# Minibinder design against a YhcH/YjgK/YiaL family protein

## The target and its site

The target is a protein of the YhcH/YjgK/YiaL family, possibly one domain of it. The binder is a minibinder of 76 residues. Structures and outcomes here are computed, not measured: each verdict on binding is a prediction that rests on how a modelled interface is judged.

Target sequence: MICDALEHLNRYRGLHRNLDTAIDYLTAYHVAHDLSDLPLGRTEVDGGNVFINVMEADLSPDSTRLEYHKKYADLQIDLTGGEGWGYTTLPGEEAGEFTGDIGFRTSPDAVSGTLGEGRFVLFFPGELHKPGVARPGCAHVRKAVIKIRMED

Starting binder sequence: QSLAAIVASGMEEFGIDDEDAQTMLMRQLHRFELNFEARNARSGMSPAELQRELDRELFEQGRRLLREFGEFFRHQ

Structure prediction before any mutation:
Amino acid sequence: MICDALEHLNRYRGLHRNLDTAIDYLTAYHVAHDLSDLPLGRTEVDGGNVFINVMEADLSPDSTRLEYHKKYADLQIDLTGGEGWGYTTLPGEEAGEFTGDIGFRTSPDAVSGTLGEGRFVLFFPGELHKPGVARPGCAHVRKAVIKIRMED
Amino acid sequence: QSLAAIVASGMEEFGIDDEDAQTMLMRQLHRFELNFEARNARSGMSPAELQRELDRELFEQGRRLLREFGEFFRHQ
Repeated sequence: MICDALEHLNRYRGLHRNLDTAIDYLTAYHVAHDLSDLPLGRTEVDGGNVFINVMEADLSPDSTRLEYHKKYADLQIDLTGGEGWGYTTLPGEEAGEFTGDIGFRTSPDAVSGTLGEGRFVLFFPGELHKPGVARPGCAHVRKAVIKIRMED
Repeated sequence: QSLAAIVASGMEEFGIDDEDAQTMLMRQLHRFELNFEARNARSGMSPAELQRELDRELFEQGRRLLREFGEFFRHQ
């Protein structure tokens, strides 16, 4: 997991080819536009290797349920609002069926953070995380999720 | 009925065969489930009644999302 300011994205080049593609796209877009101008819906940056989903999302109360992916990393940015997120290095217990590119586990353990304020969070494949946590004064966001293929 | 089964059934009905769509639907319905639990934390319903109501609402919400996102996934 990486959480940092958007202006620091270039620190993370060299980790994976598709992450470099995502960083270069976001950096170039931000030269010409406010990132809050990213269009609703899917934008393909490099076909199925790198794409951006922009959506409106209702947040949820905190819980012990976390998600994980096997193929894609999630680089997450709140374009409006500021959601909470959690992350754990502990293995958790499987909670339901893995389907699509998502599974769920339960764990009482989480390191917590927030989005908004020009911040991103990057969750790698296999990492247990819970985005979309409601905070006082924030129950809804518009967000970008950059999907970055790192496994097959 | 499991969340995965609700999503798979709805995707088949709407003719959507996209892994990211499946991932997004699972994530969105999971969040809906968390909100349902919070709304009903002090309800007078039994665990069985709560599960039945949750399954009904997940089914309805899944179809609503598929209608809203159908154009999103068809206009790649």

The site combines β-strands with the loops beside them. Its chemistry is mixed. The target's R42, R65 and K71 are positively charged, E67 and D74 are negative, and F51, M55, I102 and F104 offer greasy surface. Small loop residues, including G41, S60, S63 and G100, lie between them.

The starting binder covers this site mainly with helix 2. Its D18, just before the helix, and D20 pair with the target's R42, E19 pairs with K71, and R27 reaches E67 and D74. M26 sits against T99 and I102, while L34 rests on S60, S63 and R65. Near the C-terminus, the binder's F72 and F73 lie over G41, R42 and N53. Both chains have an R42; below, R42 always means the target's.

Each trial is compared with the running best, which changes only when a trial improves on it.

## Trial 1: A to G at position 4, L to F at position 34, F to Y at position 73

The three replacements touch helix 1, helix 2 and the C-terminal loop. Together they make the modelled interface deteriorate sharply, and the running best stays as it is. G4 all but loses T99 and gives up E97. F34 keeps S63 and R65 but not S60, and Y73 has only a faint contact with R42. Nearby, R31 and N35 also let go of S60. A larger ring at 34 may fit poorly among these small loop residues, though the trial cannot separate the three effects.

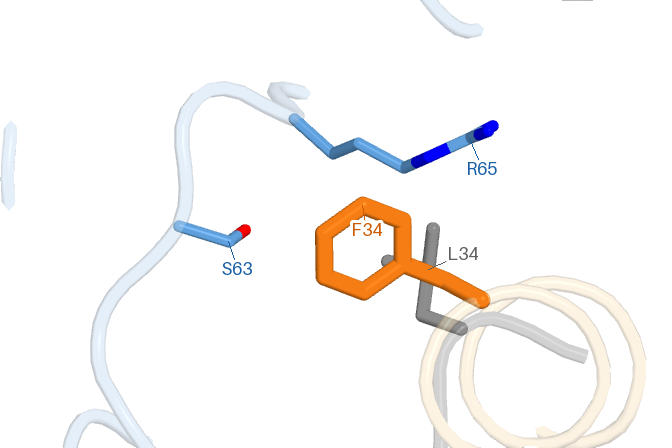
L to F at position 34 near the target's S63 and R65, with the old side chain gray, the new one orange, the target's residues blue, and the old binder laid onto the new pose. Dashes in these pictures mark polar contacts in a single prediction; the description keeps to bonds found in a majority of the models.

## Trial 2: E to M at position 19, F to R at position 72

One replacement removes a charge from helix 2 and the other adds one to the C-terminal loop. The modelled interface stays about level, so neither is kept. E19 has a salt bridge with K71; M19 gives that up but touches K71, Y72, G100 and D101. R72 keeps G41 and exchanges N53 for R42. The binder's M24 loses M55. Broader nonpolar contact at 19 may offset the lost charge pair.

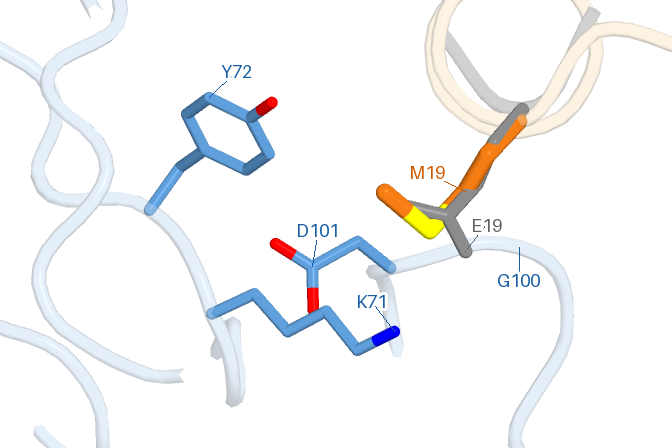
E to M at position 19, beside the target's K71, Y72, G100 and D101.

## Trial 3: D to Q at position 20, E to R at position 71

Here an acid in helix 2 becomes neutral, and an acid in the C-terminal loop becomes basic. Again the modelled interface barely moves, and the running best stands. D20 begins with a salt bridge to R42, a hydrogen bond to N53 and contact with F51. Q20 keeps only F51 and adds Y72. Position 71 has no steady target contact with either residue. The result suggests that the charge at 20 is not indispensable.

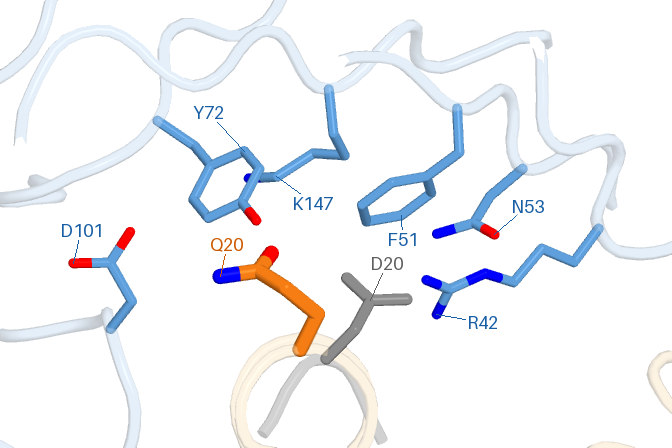
D to Q at position 20, with the target's R42, F51, N53 and Y72 among the residues drawn.

## Trial 4: F to Y at position 69, F to I at position 72

Both replacements are in the C-terminal segment. The modelled interface clearly improves, and Y69 and I72 join the running best. F69 had no steady contact, whereas Y69 forms a hydrogen bond to R42, which its added hydroxyl makes possible. I72 leaves G41 and N53 for L40, and the neighbouring F73 takes up both of the vacated contacts. The two replacements arrive together, so the gain cannot be assigned to either.

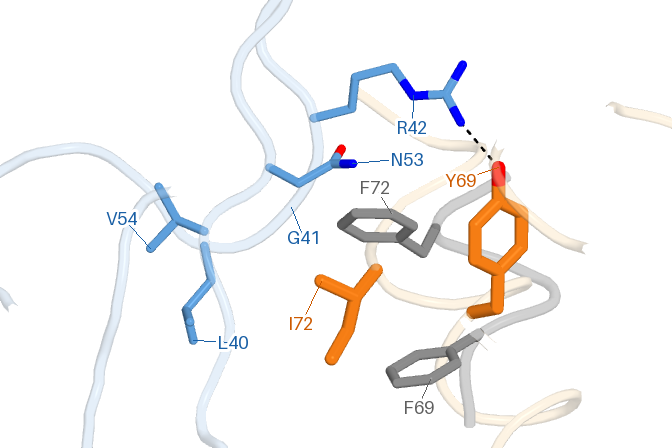
F to Y at position 69 and F to I at position 72, near the target's L40, G41, R42 and N53.

## Trial 5: E to M at position 19, M to L at position 26, Y to F at position 69

This set brings M19 back, changes a helix 2 methionine and returns position 69 to phenylalanine. The modelled interface deteriorates sharply; none of the three is adopted. M19 makes the same contacts as in trial 2, and L26 still touches T99 and I102. F69 loses the hydrogen bond to R42, as expected without the hydroxyl, and D20 loses its salt bridge to the same arginine. Weaker hold on R42 may contribute, but the contacts do not account for so large a drop.

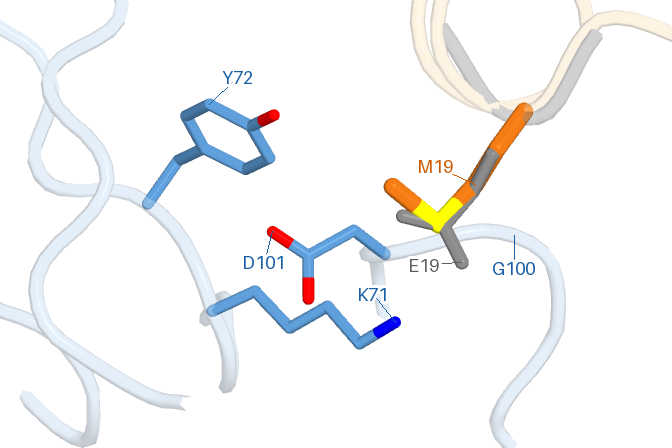
E to M at position 19, again beside the target's K71, Y72, G100 and D101.

## Trial 6: A to Q at position 21, R to Y at position 31

Both positions are in helix 2. With them replaced, the modelled interface falls away sharply, and the running best is unchanged. A21 only grazes R42, and Q21 has no steady contact. R31 lies on L59 and S60 and hydrogen-bonds to the backbone of G132; Y31 exchanges all of this for one hydrogen bond to E67. Contacts from A4, D18 and D20 are lost too. Tyrosine's bulky ring may be a poor substitute for a long, flexible arginine at this loop.

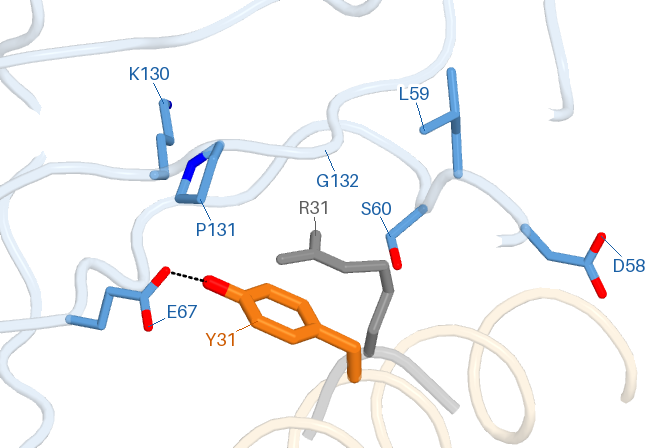
R to Y at position 31, among the target's L59, S60, E67 and G132.

## Trial 7: D to N at position 20, H to N at position 30

Two helix 2 residues become asparagine. The modelled interface is about as good as before, so the running best keeps D20 and H30. N20 loses the salt bridge to R42 but retains F51 and the hydrogen bond to N53. N30 still meets F104, and replaces H30's packing on R65 with a hydrogen bond. Asparagine's polarity probably lets it preserve part of each role.

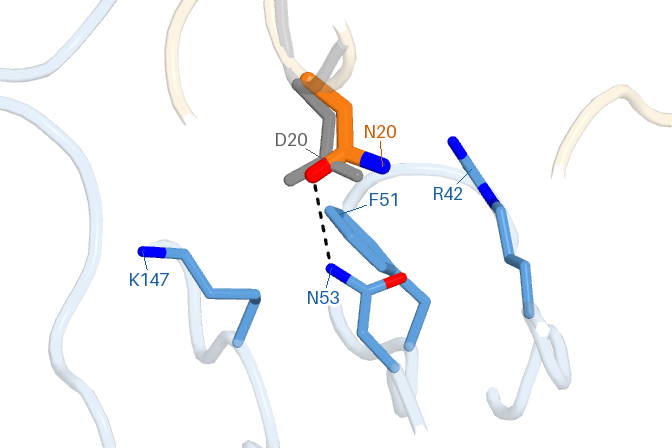
D to N at position 20, near the target's R42, F51 and N53.

## Trial 8: F to H at position 32, I to F at position 72

One replacement is in helix 2, the other in the C-terminal loop. They leave the modelled interface roughly where it was and are not kept. Position 32 has no steady target contact before or after. F72 holds L40 and adds G41. Around it, Y69 moves from R42 to M55 and the backbone of E56, Q28 gains M55, and D20 loses R42. These gains and losses may simply balance.

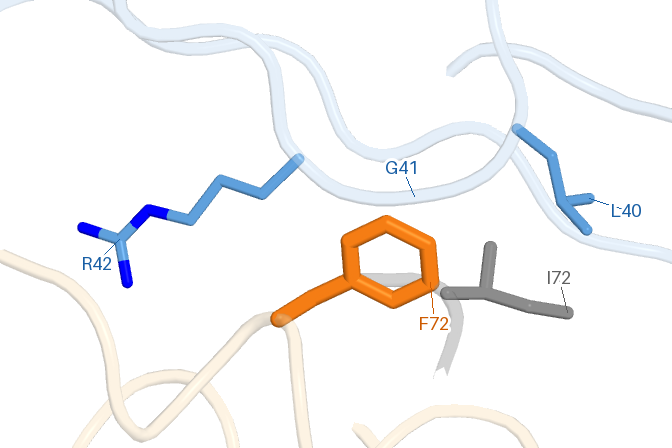
I to F at position 72, beside the target's L40, G41 and R42, with the old binder laid onto the new pose.

## Trial 9: T to S at position 23, M to F at position 26, A to M at position 38

Three helix 2 positions change. The outcome is a sharp deterioration of the modelled interface, and all three are dropped. S23 keeps the hydrogen bond to the backbone of D101 and the contact with I102. F26 adds E97 and F104 to T99 and I102, and M38 still meets P61. Elsewhere, A4 loses T99, E19 no longer packs on K71, and R27 loses its salt bridge with D74. The added bulk may disturb these neighbours, so more contact at one position need not help the whole.

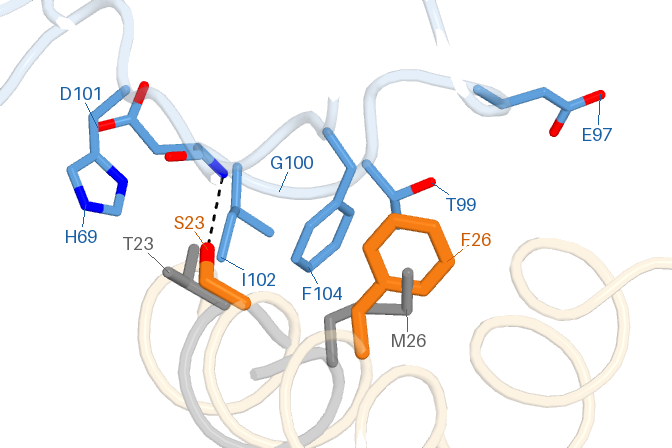
M to F at position 26 and T to S at position 23, near the target's T99, D101, I102 and F104.

## Trial 10: D to N at position 18, L to M at position 34, F to I at position 73

These replacements span both ends of helix 2 and the C-terminal loop. The modelled interface worsens sharply, leaving the running best in place. N18 has no charge to pair with R42. M34 keeps R65 but loses S60 and S63. F73, which had reached G41, R42, N53 and M55, gives way to an isoleucine with no steady contact. Losing the broad aromatic ring at 73 may matter, but the other two changes are entangled with it.

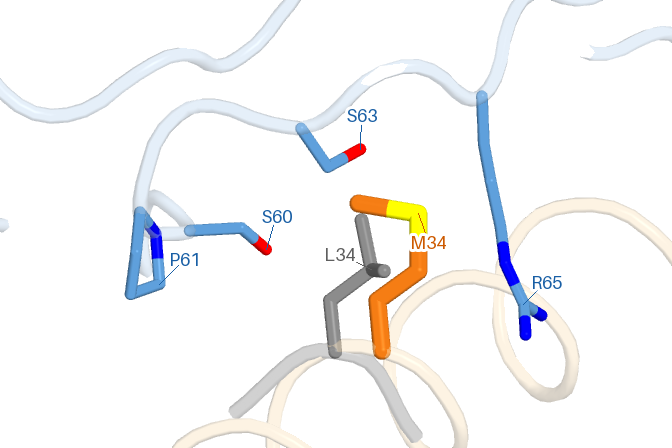
L to M at position 34, beside the target's S60, S63 and R65.

## Trial 11: R to Q at position 31, Y to W at position 69, Q to D at position 76

One helix 2 residue and two near the C-terminus are replaced. The modelled interface holds steady, and the running best does not change. Q31 keeps S60 and the hydrogen bond to the backbone of G132. W69 loses the hydrogen bond to R42, and position 76 makes no steady contact either way. E33 gains a salt bridge with R65. Glutamine's polar side chain probably covers much of arginine's role here.

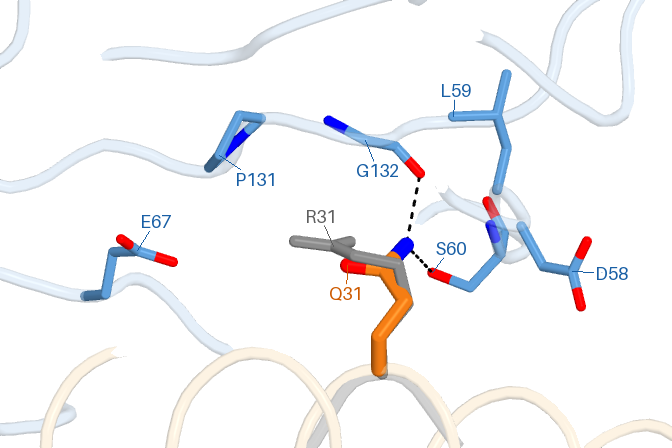
R to Q at position 31, among the target's L59, S60, P131 and G132.

## Trial 12: L to M at position 34, I to R at position 72

M34 returns, now paired with an arginine in the C-terminal loop. The modelled interface plainly deteriorates, and neither residue is retained. M34 again keeps R65 and loses S60 and S63. R72 loses L40; its only contact is a hydrogen bond between its own backbone and that of R42. In trial 2 the arginine side chain at 72 did touch the target, so its idleness here may be part of the cost.

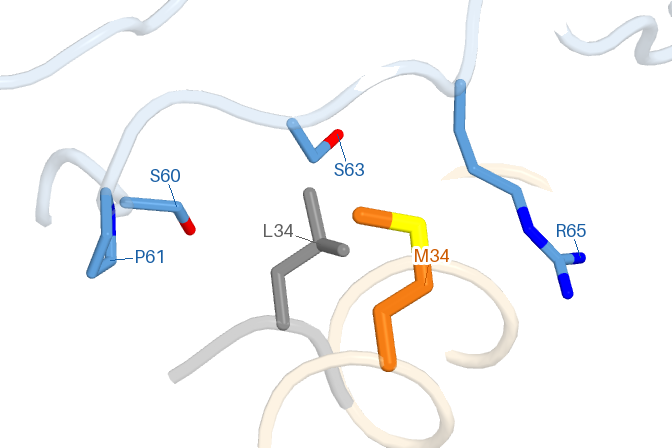
L to M at position 34, again beside the target's S60, S63 and R65.

## Trial 13: D to E at position 18, Q to M at position 76

An acid is lengthened before helix 2, and the C-terminal residue becomes nonpolar. The modelled interface drops sharply, so both are set aside. E18 loses the salt bridge to R42 although it carries the same charge as D18, which suggests that length matters too. M76 gains contact with R42, while A4 loses E97 and T99 and D20 loses its packing on R42.

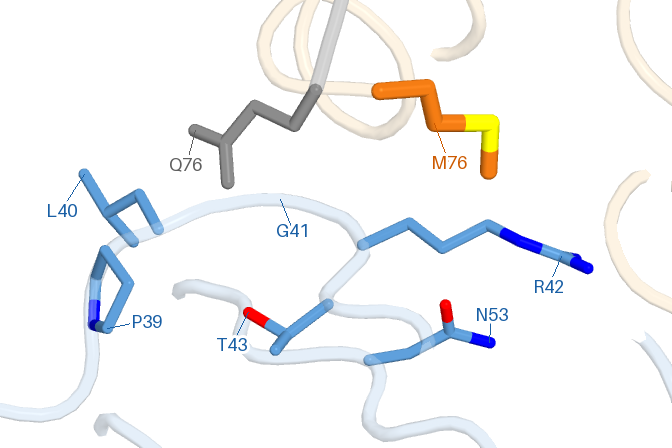
Q to M at position 76, with the target's R42 among the residues drawn.

## Trial 14: D to N at position 20, E to Q at position 37, A to F at position 38

All three positions are in helix 2. The modelled interface is plainly worse, and the running best remains. N20 keeps only F51 this time. Q37, being neutral, cannot keep E37's salt bridge with R65. F38 still meets P61, and Y69 loses its hydrogen bond to R42. The lost charge pair at 37 is a plausible factor, not an isolated one.

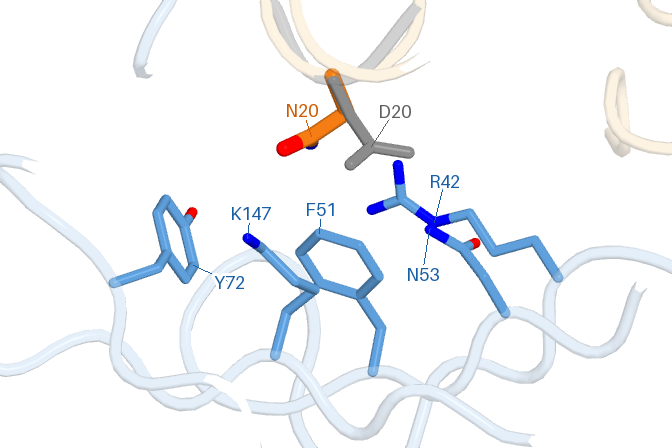
D to N at position 20, near the target's R42, F51, N53 and Y72.

## Trial 15: E to K at position 19, Y to Q at position 69

An acid becomes a base in helix 2, and a tyrosine becomes glutamine near the C-terminus. The modelled interface deteriorates sharply, and neither change survives. K19 has only a slight contact with G100, and Q69 has none that is steady. D20, L34 and F73 each lose a contact as well. Like charges on K19 and the target's K71 should repel, a likely part of the problem.

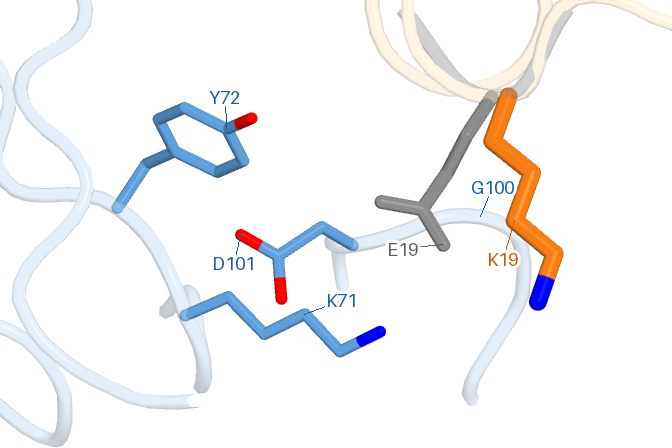
E to K at position 19, beside the target's K71, Y72, G100 and D101.

## Trial 16: D to N at position 20, L to I at position 66, E to S at position 71

The replacements fall in helix 2, helix 3 and the C-terminal loop. The modelled interface clearly improves, and N20, I66 and S71 enter the running best. N20 gives up R42 and N53 but packs on F51 and Y72 and hydrogen-bonds to Y72. S71 gains a hydrogen bond to the backbone of R42, while position 66 makes no steady contact. Y69 moves to M55 and the backbone of E56, and Q28 also reaches M55. D18 loses its salt bridge with R42. New polar contacts may outweigh that loss, but the credit is shared.

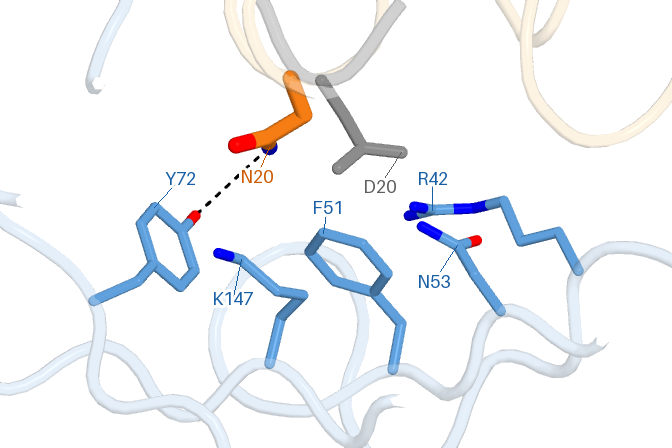
D to N at position 20, near the target's R42, F51, N53 and Y72.

## The overall best

The overall best is the design from trial 16. It differs from the start by N20, I66, Y69, S71 and I72, and its modelled interface is clearly better.

Final binder sequence: QSLAAIVASGMEEFGIDDENAQTMLMRQLHRFELNFEARNARSGMSPAELQRELDRELFEQGRRLIREYGSIFRHQ

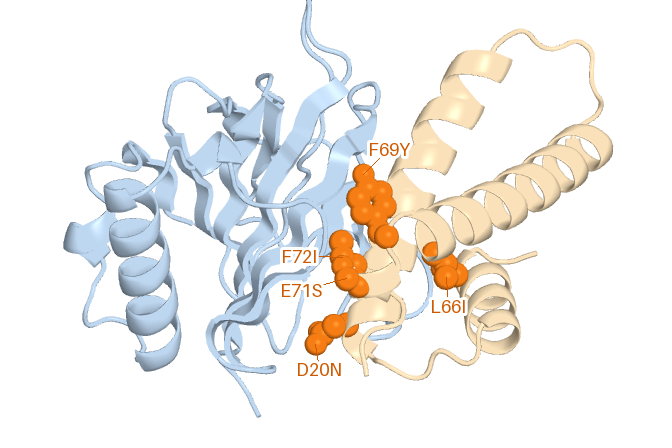
The whole final complex, with the target pale blue, the binder pale orange, and the side chains that differ from the start shown as orange spheres.

## What this target wants from a binder

The predictions favor a helix 2 whose charges complement the target: an acid at 19 for K71, a base at 27 for E67 and D74, and an acid at 37 for R65. Position 19 tolerates methionine in one pairing, but lysine there is best avoided. Position 20 needs polarity more than charge, since asparagine and glutamine can both hold level.

At 26, methionine is the safe choice, and at 34, leucine; every replacement tried at either comes with a loss, though always alongside other changes. Position 31 suits a flexible polar side chain, arginine or glutamine, rather than tyrosine.

In the C-terminal loop, 69 favors a large aromatic residue and 71 a small polar one such as serine. Position 72 takes isoleucine or phenylalanine, with arginine less dependable. Phenylalanine at 73 is worth keeping, as both substitutes accompany sharp losses. Aspartate at 18 is a cautious choice: replacing it coincides with losses, yet the best design no longer uses its salt bridge. Above all, the predictions favor checking the whole interface, because a new contact at one position often comes with lost contacts elsewhere.